# Nanobody designs against a bacterial tRNA methyltransferase

The target was a bacterial tRNA 5-carboxymethoxyuridine methyltransferase, or possibly one domain of it.

Target sequence: MTPVSGTQGYGENAAALADQYESIAFADVHRDVAHLIPAAPSRIADIGAGSGRDAAALARMGHAVVAVEPTPELRQEGQRRHALPNLEWVDDALPDLALLRRQGRAFDVIMLTAVWMHLDANERRQGMQALAALLAPQGQILMSLRHGPVPPGRRMFDVPAQETIALAADHGLSSHHLSEREDMLDRADVSWSFLGLRRG

Starting nanobody (VHH): EVQLLESGGGLVQPGGSLRLSCAASGRSSNFLIMAWFRQAPGKERELVSEIWITGNANYADSVKGRFTISRDNSKNTLYLQMNSLKPEDTAVYYCNAGLVYLDDRFDYWGQGTLVTVSS

Structure prediction before any mutation:
Amino acid sequence: MTPVSGTQGYGENAAALADQYESIAFADVHRDVAHLIPAAPSRIADIGAGSGRDAAALARMGHAVVAVEPTPELRQEGQRRHALPNLEWVDDALPDLALLRRQGRAFDVIMLTAVWMHLDANERRQGMQALAALLAPQGQILMSLRHGPVPPGRRMFDVPAQETIALAADHGLSSHHLSEREDMLDRADVSWSFLGLRRG
Amino acid sequence: EVQLLESGGGLVQPGGSLRLSCAASGRSSNFLIMAWFRQAPGKERELVSEIWITGNANYADSVKGRFTISRDNSKNTLYLQMNSLKPEDTAVYYCNAGLVYLDDRFDYWGQGTLVTVSS
């Protein structure tokens, strides 16, 4: 099955895809890590923001949010759906996050929702270095990791949370949260890890 | 519970036509993507055609110009019009319907309907 990004006619498909992303509330997706998000206004990056469901929710909470999405049609759809003054959209991507790094950006929270498992081992090493460079001194990374069989036609890897924790340690980051949850669509062979990493 | 039921398969001579249907039940919402796959004996299951809820369709090179995929969102039904059939089109044809959640596909599959193209 062809991945949903990069298909012909993507503009109309981007709206349909955004409807799917937005059908599940931020609070339901992130309930395992919601308590880790600061109550005080913070600088937050949402890497792989898609249609902006999470980024918009965080902006409505009062955070200064950067939605990072390389796909122009998804960025355009997200900008149309979420006109918020504290939400900025950036054309950047893992593993390099080159534009954010060139701008000297630093974040109190970096969110990676269902993104990390799309990187191969070399890309994960590069990505962890880039993420660490973008963290403020007291910053944290919150990520979700999908486990289970790789769908046909998808570039996806089954990445154990412990591998990511070990990789983060090479960059001075340690785990302050790890939890597991059954899939929200009740797929018996799919599960999720929710991982929090911070300096120290 | 979601179920996909294919129909319209059968035996046809080379050059003939068939129209496959797939009725989805157990879900009131439309699927983001629906597709036809086929599997010939001893071969891997392969994508024949897919169609998004928007109506945008893609086809495998081997069927372009001969097959037309369509869907009726009001009936939650998928169709495949197969023209100019060839013996290599002989396969079990499977209906597939998918949702996307957090960049992850959740798929339903039908039982399949056999198409035999034989002189």

Residues are numbered sequentially along each chain, without an antibody numbering scheme. The site included the target's helical residues from Asn13 to Ile24 and a region containing Arg146, Arg154, Met184, Leu185, Arg187 and Trp192.

All structures and outcomes here were predicted by a model, and none was measured experimentally. Each design was made from, and compared with, the best one so far, called the parent.

## R105W

Arg105 in the binder's CDR3 lay against the target's Arg154. With tryptophan there, the design was predicted to bind better and became the parent. Trp105 kept that contact, and binder Leu102 gained one with the target's Met184. An aromatic ring probably suited arginine better than another positive charge did.

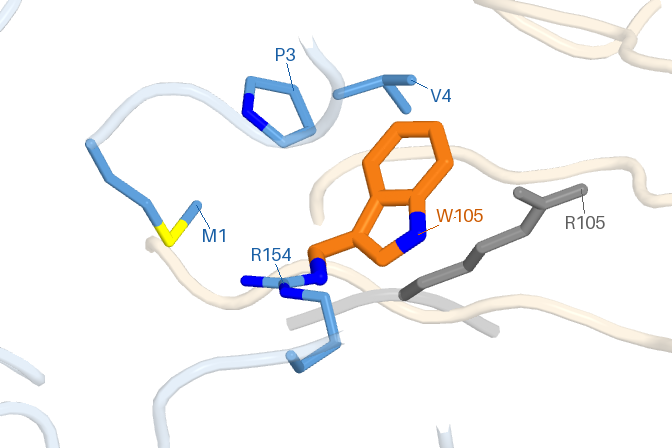
R105W near the target's Arg154, with the old side chain gray, the new one orange and target residues blue. In every panel, a dashed line is a polar contact in that particular model; only those that persist from model to model count as bonds in the text.

## L102E

Leu102 in CDR3 touched the target's Ile24 and Met184. Computed binding went down with glutamate, so the parent stayed. In a shifted pose, Glu102 paired with the target's Arg53 near its Asp54, while binder Asp103 lost its own salt bridge to Arg53. In this setting, the two acids may have competed for one partner.

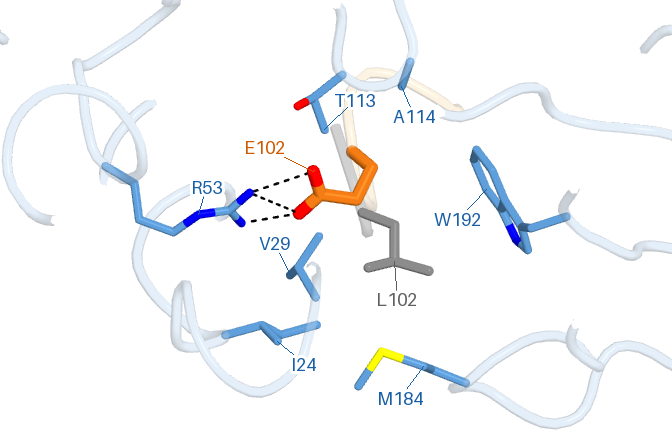
L102E with the target's Ile24, Val29, Arg53 and Met184.

## D103E

Asp103 in CDR3 formed a salt bridge with the target's Arg53, touched Thr113 and sat near the like-charged Asp54. Lengthening it to glutamate was computed to be unfavorable and was not kept. The model could not place this binder reliably. Since the charge was unchanged, the extra length may have been the problem.

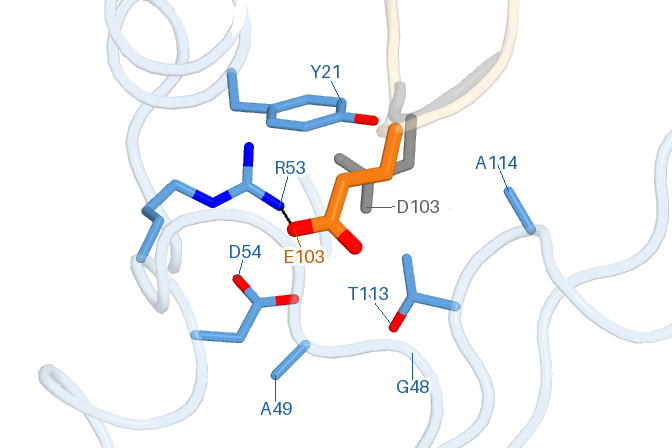
D103E among the target's Arg53, Asp54 and Thr113.

## T54R, D103S, F106A and D107R

Binder Thr54 in CDR2 hydrogen-bonded to the target's Asn13. In CDR3, Asp103 paired with the target's Arg53, Phe106 rested on its Leu185 and Arg187, and Asp107 had no consistent partner. The combination was far less likely to bind, by the model, and was dropped. No dependable pose emerged. Swapping acids out and arginines in plausibly clashed with an arginine-rich site, although no substitution could be blamed individually.

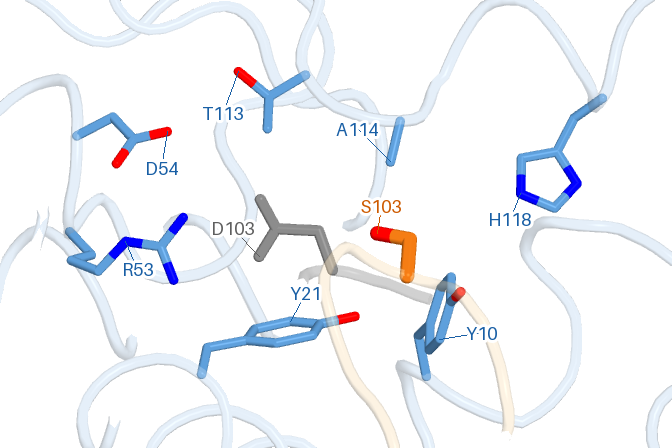
D103S with the target's Tyr21, Arg53, Asp54 and Thr113.

## L99M

Leu99 in CDR3 only grazed the target's Gln20. Methionine left computed binding about the same, and leucine stayed. The new side chain was equally peripheral, which probably explained the indifference.

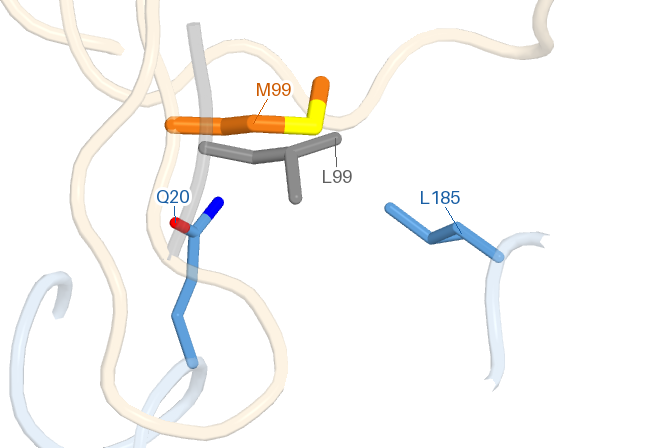
L99M beside the target's Gln20 and Leu185.

## G98S

Gly98 in CDR3 had no lasting contact with the target. The predicted effect of serine was positive, making this design the parent. Ser98 hydrogen-bonded to the target's Arg154. Binder Asp104 also reached the target's Met117 and His118, and Trp105 reached its Leu17, while some other packing was lost. The hydroxyl may have helped directly, or replacing glycine may have steadied the loop.

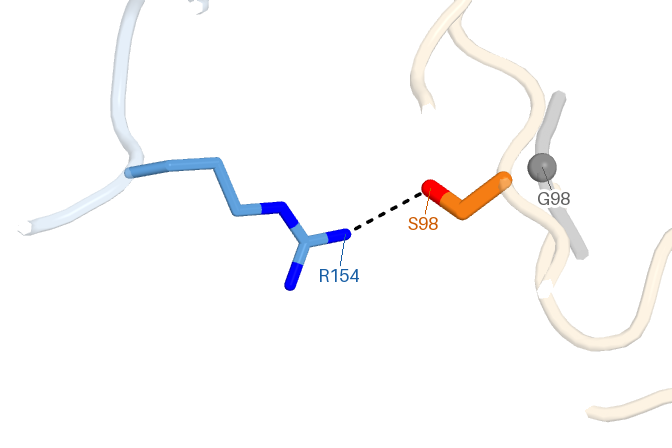
G98S beside the target's Arg154.

## L99R

Binder Leu99 now brushed the target's Gln20 and Leu185. The arginine variant was predicted to bind worse and was discarded. Arg99 made the same faint contacts, so these did not explain the result. Nearby, binder Trp105 lost a backbone hydrogen bond to the target's Arg146, hinting at a disturbed loop.

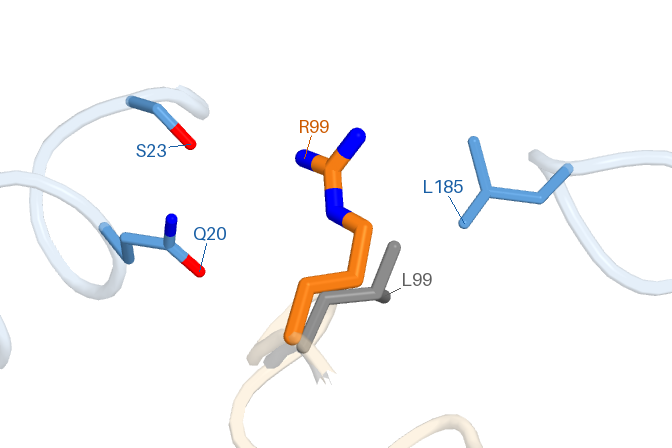
L99R with the target's Gln20, Ser23 and Leu185.

## N58Y, V100I, Y101G and L102E

Binder Asn58 in CDR2 had no regular partner. In CDR3, Val100 touched the target's Gln20 and Tyr21, Tyr101 its Met184 and Leu185, and Leu102 its Val29 and Trp192. Computed binding went up, and all four substitutions entered the parent.

The pose shifted. Tyr58 lay on the target's Gln8 and Gly9 and hydrogen-bonded to Glu12 and Asn13. Ile100 added the target's Leu17 to its contacts and kept a backbone hydrogen bond to Gln20, while Gly101 made only slight contact. Glu102 packed against the target's Ile24, Met184 and Trp192, hydrogen-bonded to that tryptophan and formed a salt bridge with Arg181, despite nearby Asp183. Binder Ile33 and Phe37 also engaged the target's N-terminus.

Glutamate at 102 had been computed to be unfavorable alone, but here it had a different arginine partner. Removing the bulky Tyr101 may have allowed this, though the gain could be credited only to the group.

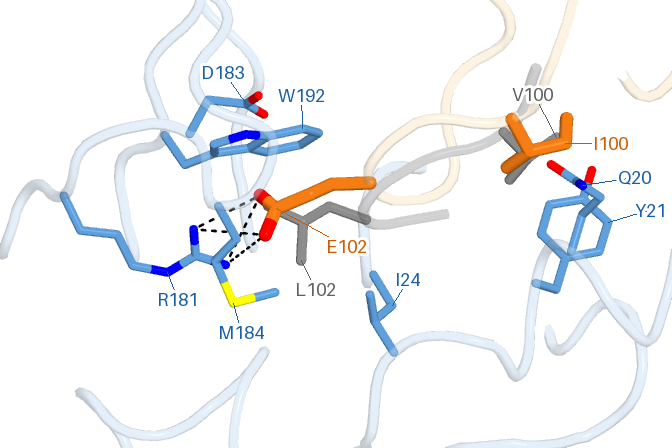
L102E and V100I with the target's Gln20, Tyr21, Ile24, Arg181, Met184 and Trp192.

## Y58W

Binder Tyr58 covered the target's Gln8 and Gly9 and hydrogen-bonded to Glu12 and Asn13. Tryptophan made the design less likely to bind, by the model, so tyrosine remained. Trp58 packed against and hydrogen-bonded to the target's Gln8 alone. It probably could not replace the polar contacts of the tyrosine hydroxyl.

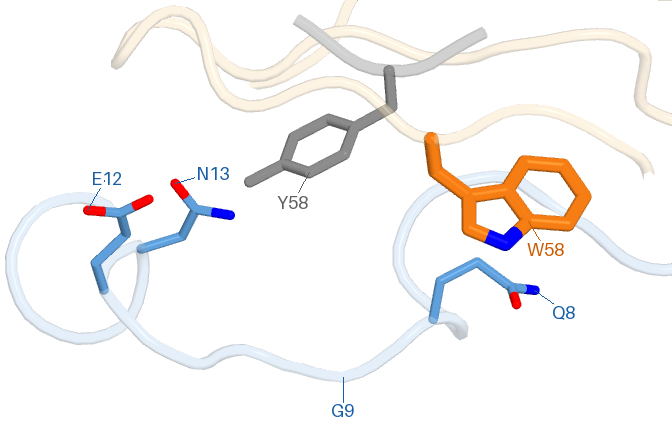
Y58W with the target's Gln8, Gly9, Glu12 and Asn13.

## N56Q

Asn56 in CDR2 hydrogen-bonded to the target's Asn13. The predicted effect of glutamine was neutral, and the parent was retained. Gln56 rested against the target's Glu12 and Asn13, perhaps compensating for the lost bond.

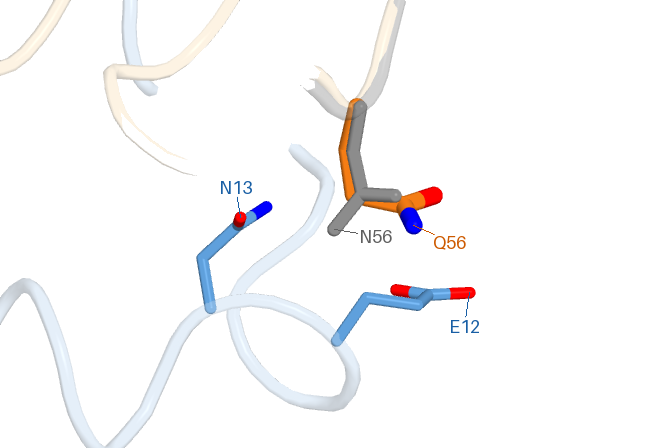
N56Q beside the target's Glu12 and Asn13.

## N56G, Y58N, L99F and F106N

Binder Asn56 and Tyr58 both hydrogen-bonded to the target's Asn13, with Tyr58 also engaging Gln8, Gly9 and Glu12. Binder Leu99 skimmed the target's Gln20, and Phe106 lay on its Arg187. Together the substitutions were computed to be unfavorable and were left out.

In a shifted pose, Gly56 hardly reached the target, and Asn58 bonded only to the target's Gln8. Phe99 met the target's Leu185, and Asn106 hydrogen-bonded to its Arg187. The thinner CDR2 contacts may have outweighed these additions, but the effects could not be separated.

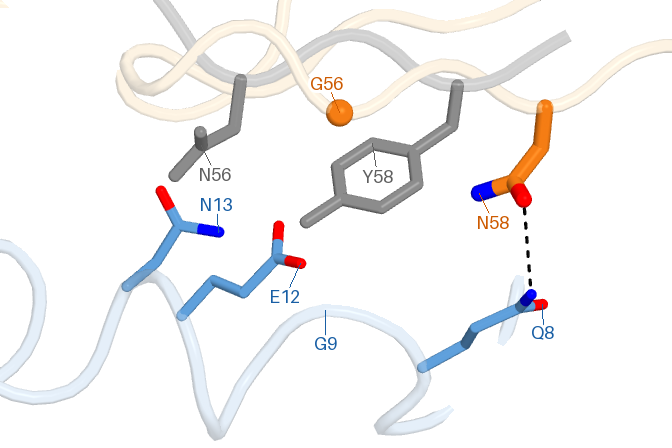
Y58N and N56G with the target's Gln8, Gly9, Glu12 and Asn13.

## D107Y

In this parent, CDR3's Asp107 formed a salt bridge with the target's Arg154. Computed binding went down sharply with tyrosine, and aspartate stayed. Tyr107 touched the target's Pro151 and Arg154 and hydrogen-bonded to the latter, but binder Ile33 and Phe37 lost contacts with the target's N-terminus. Packing and a neutral hydrogen bond apparently could not replace the charge pair.

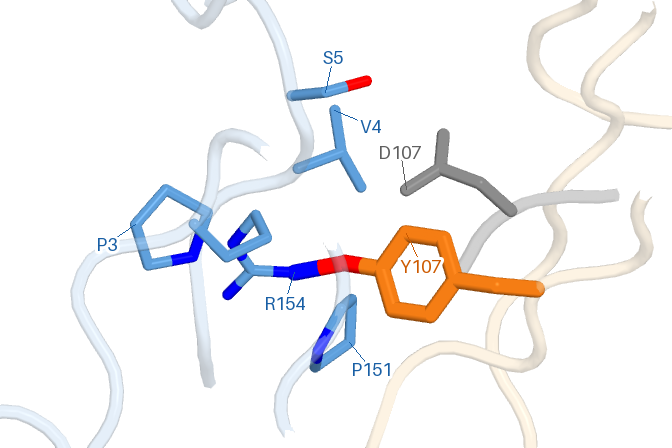
D107Y with the target's Pro3, Val4, Ser5, Pro151 and Arg154.

## I53L, D104E, F106V and D107N

Binder Ile53 in CDR2 just reached the target's Ala16. In CDR3, Asp104 paired with the target's Arg146 and Arg187 and touched Trp192, Phe106 lay on its Arg187, and Asp107 paired with its Arg154. This design was predicted to bind far worse and was not kept.

Leu53 had no steady partner. Glu104 kept both salt bridges but left the target's Trp192, Val106 scarcely met its Arg187, and Asn107 touched its Val4 instead of Arg154. Losing the acid at 107 echoed D107Y, although the other substitutions may have contributed.

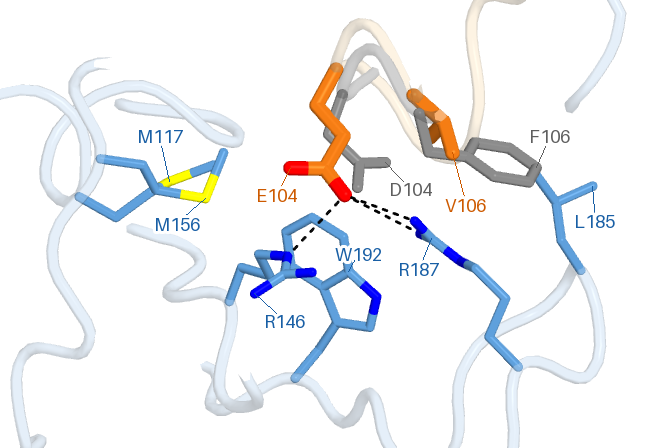
D104E and F106V with the target's Arg146, Leu185, Arg187 and Trp192.

## E102M

Binder Glu102 paired with the target's Arg181, hydrogen-bonded to Trp192 and packed among Ile24, Met184 and Trp192. The predicted effect of methionine was negative, so glutamate remained. Met102 touched only the target's Met184 and Trp192. In this pose, the carboxylate's polar contacts seemed worth more than a hydrophobic side chain.

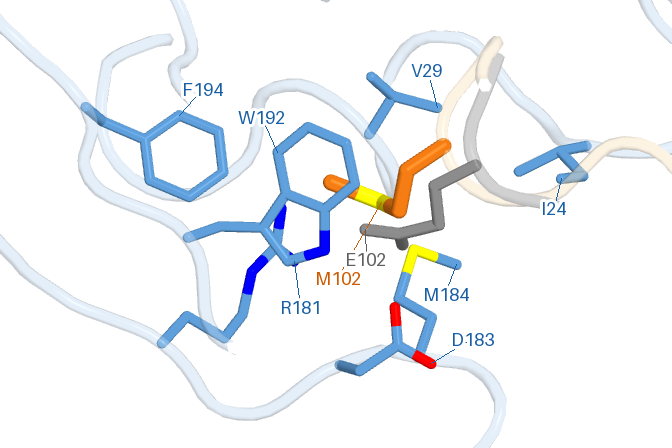
E102M with the target's Ile24, Arg181, Met184 and Trp192.

## N96L

Asn96, at the base of CDR3, lightly touched the target's Ser5. The leucine variant was about as likely to bind, by the model, and was not adopted. Leu96 stayed just as marginal, suggesting that the position contributed little.

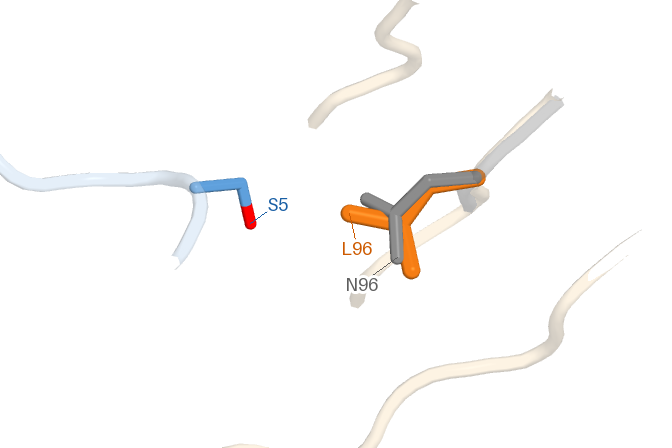
N96L beside the target's Ser5.

## The best design

The best design carried N58Y, G98S, V100I, Y101G, L102E and R105W. It was predicted to bind far better than the starting nanobody, with a confidently modelled interface.

Its sequence: EVQLLESGGGLVQPGGSLRLSCAASGRSSNFLIMAWFRQAPGKERELVSEIWITGNAYYADSVKGRFTISRDNSKNTLYLQMNSLKPEDTAVYYCNASLIGEDDWFDYWGQGTLVTVSS

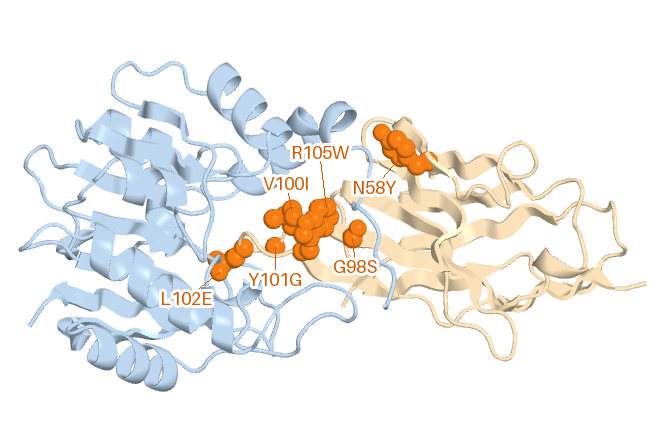
The whole final complex, with the target pale blue, the binder pale orange and side chains that differ from the start as orange spheres.

## What this target wants from a binder

The predictions favored an acidic CDR3 facing the target's arginines: Glu102 with Arg181, Asp103 with Arg53, Asp104 with Arg146 and Arg187, and Asp107 with Arg154. Single substitutions supported positions 102, 103 and 107, though glutamate at 102 was favored only in the pose reached alongside N58Y, V100I and Y101G.

They also favored binder Trp105 against the target's Leu17 and Arg154, and a small polar Ser98, which ended up bonded to the target's Ser5. In CDR2, Tyr58 supplied both a ring and hydrogen bonds to the target's Glu12 and Asn13. Hydrophobic Leu32 and Ile100 of the binder covered the target's helix around Leu17 and Gln20, and Phe106 lay on its Arg187, though none of these was tested alone.

Binder positions 56, 96 and 99 tolerated glutamine, leucine and methionine respectively, without predicted gain. The model disfavored removing the CDR3 acids, lengthening Asp103, placing arginine at 99 and replacing Tyr58 with tryptophan.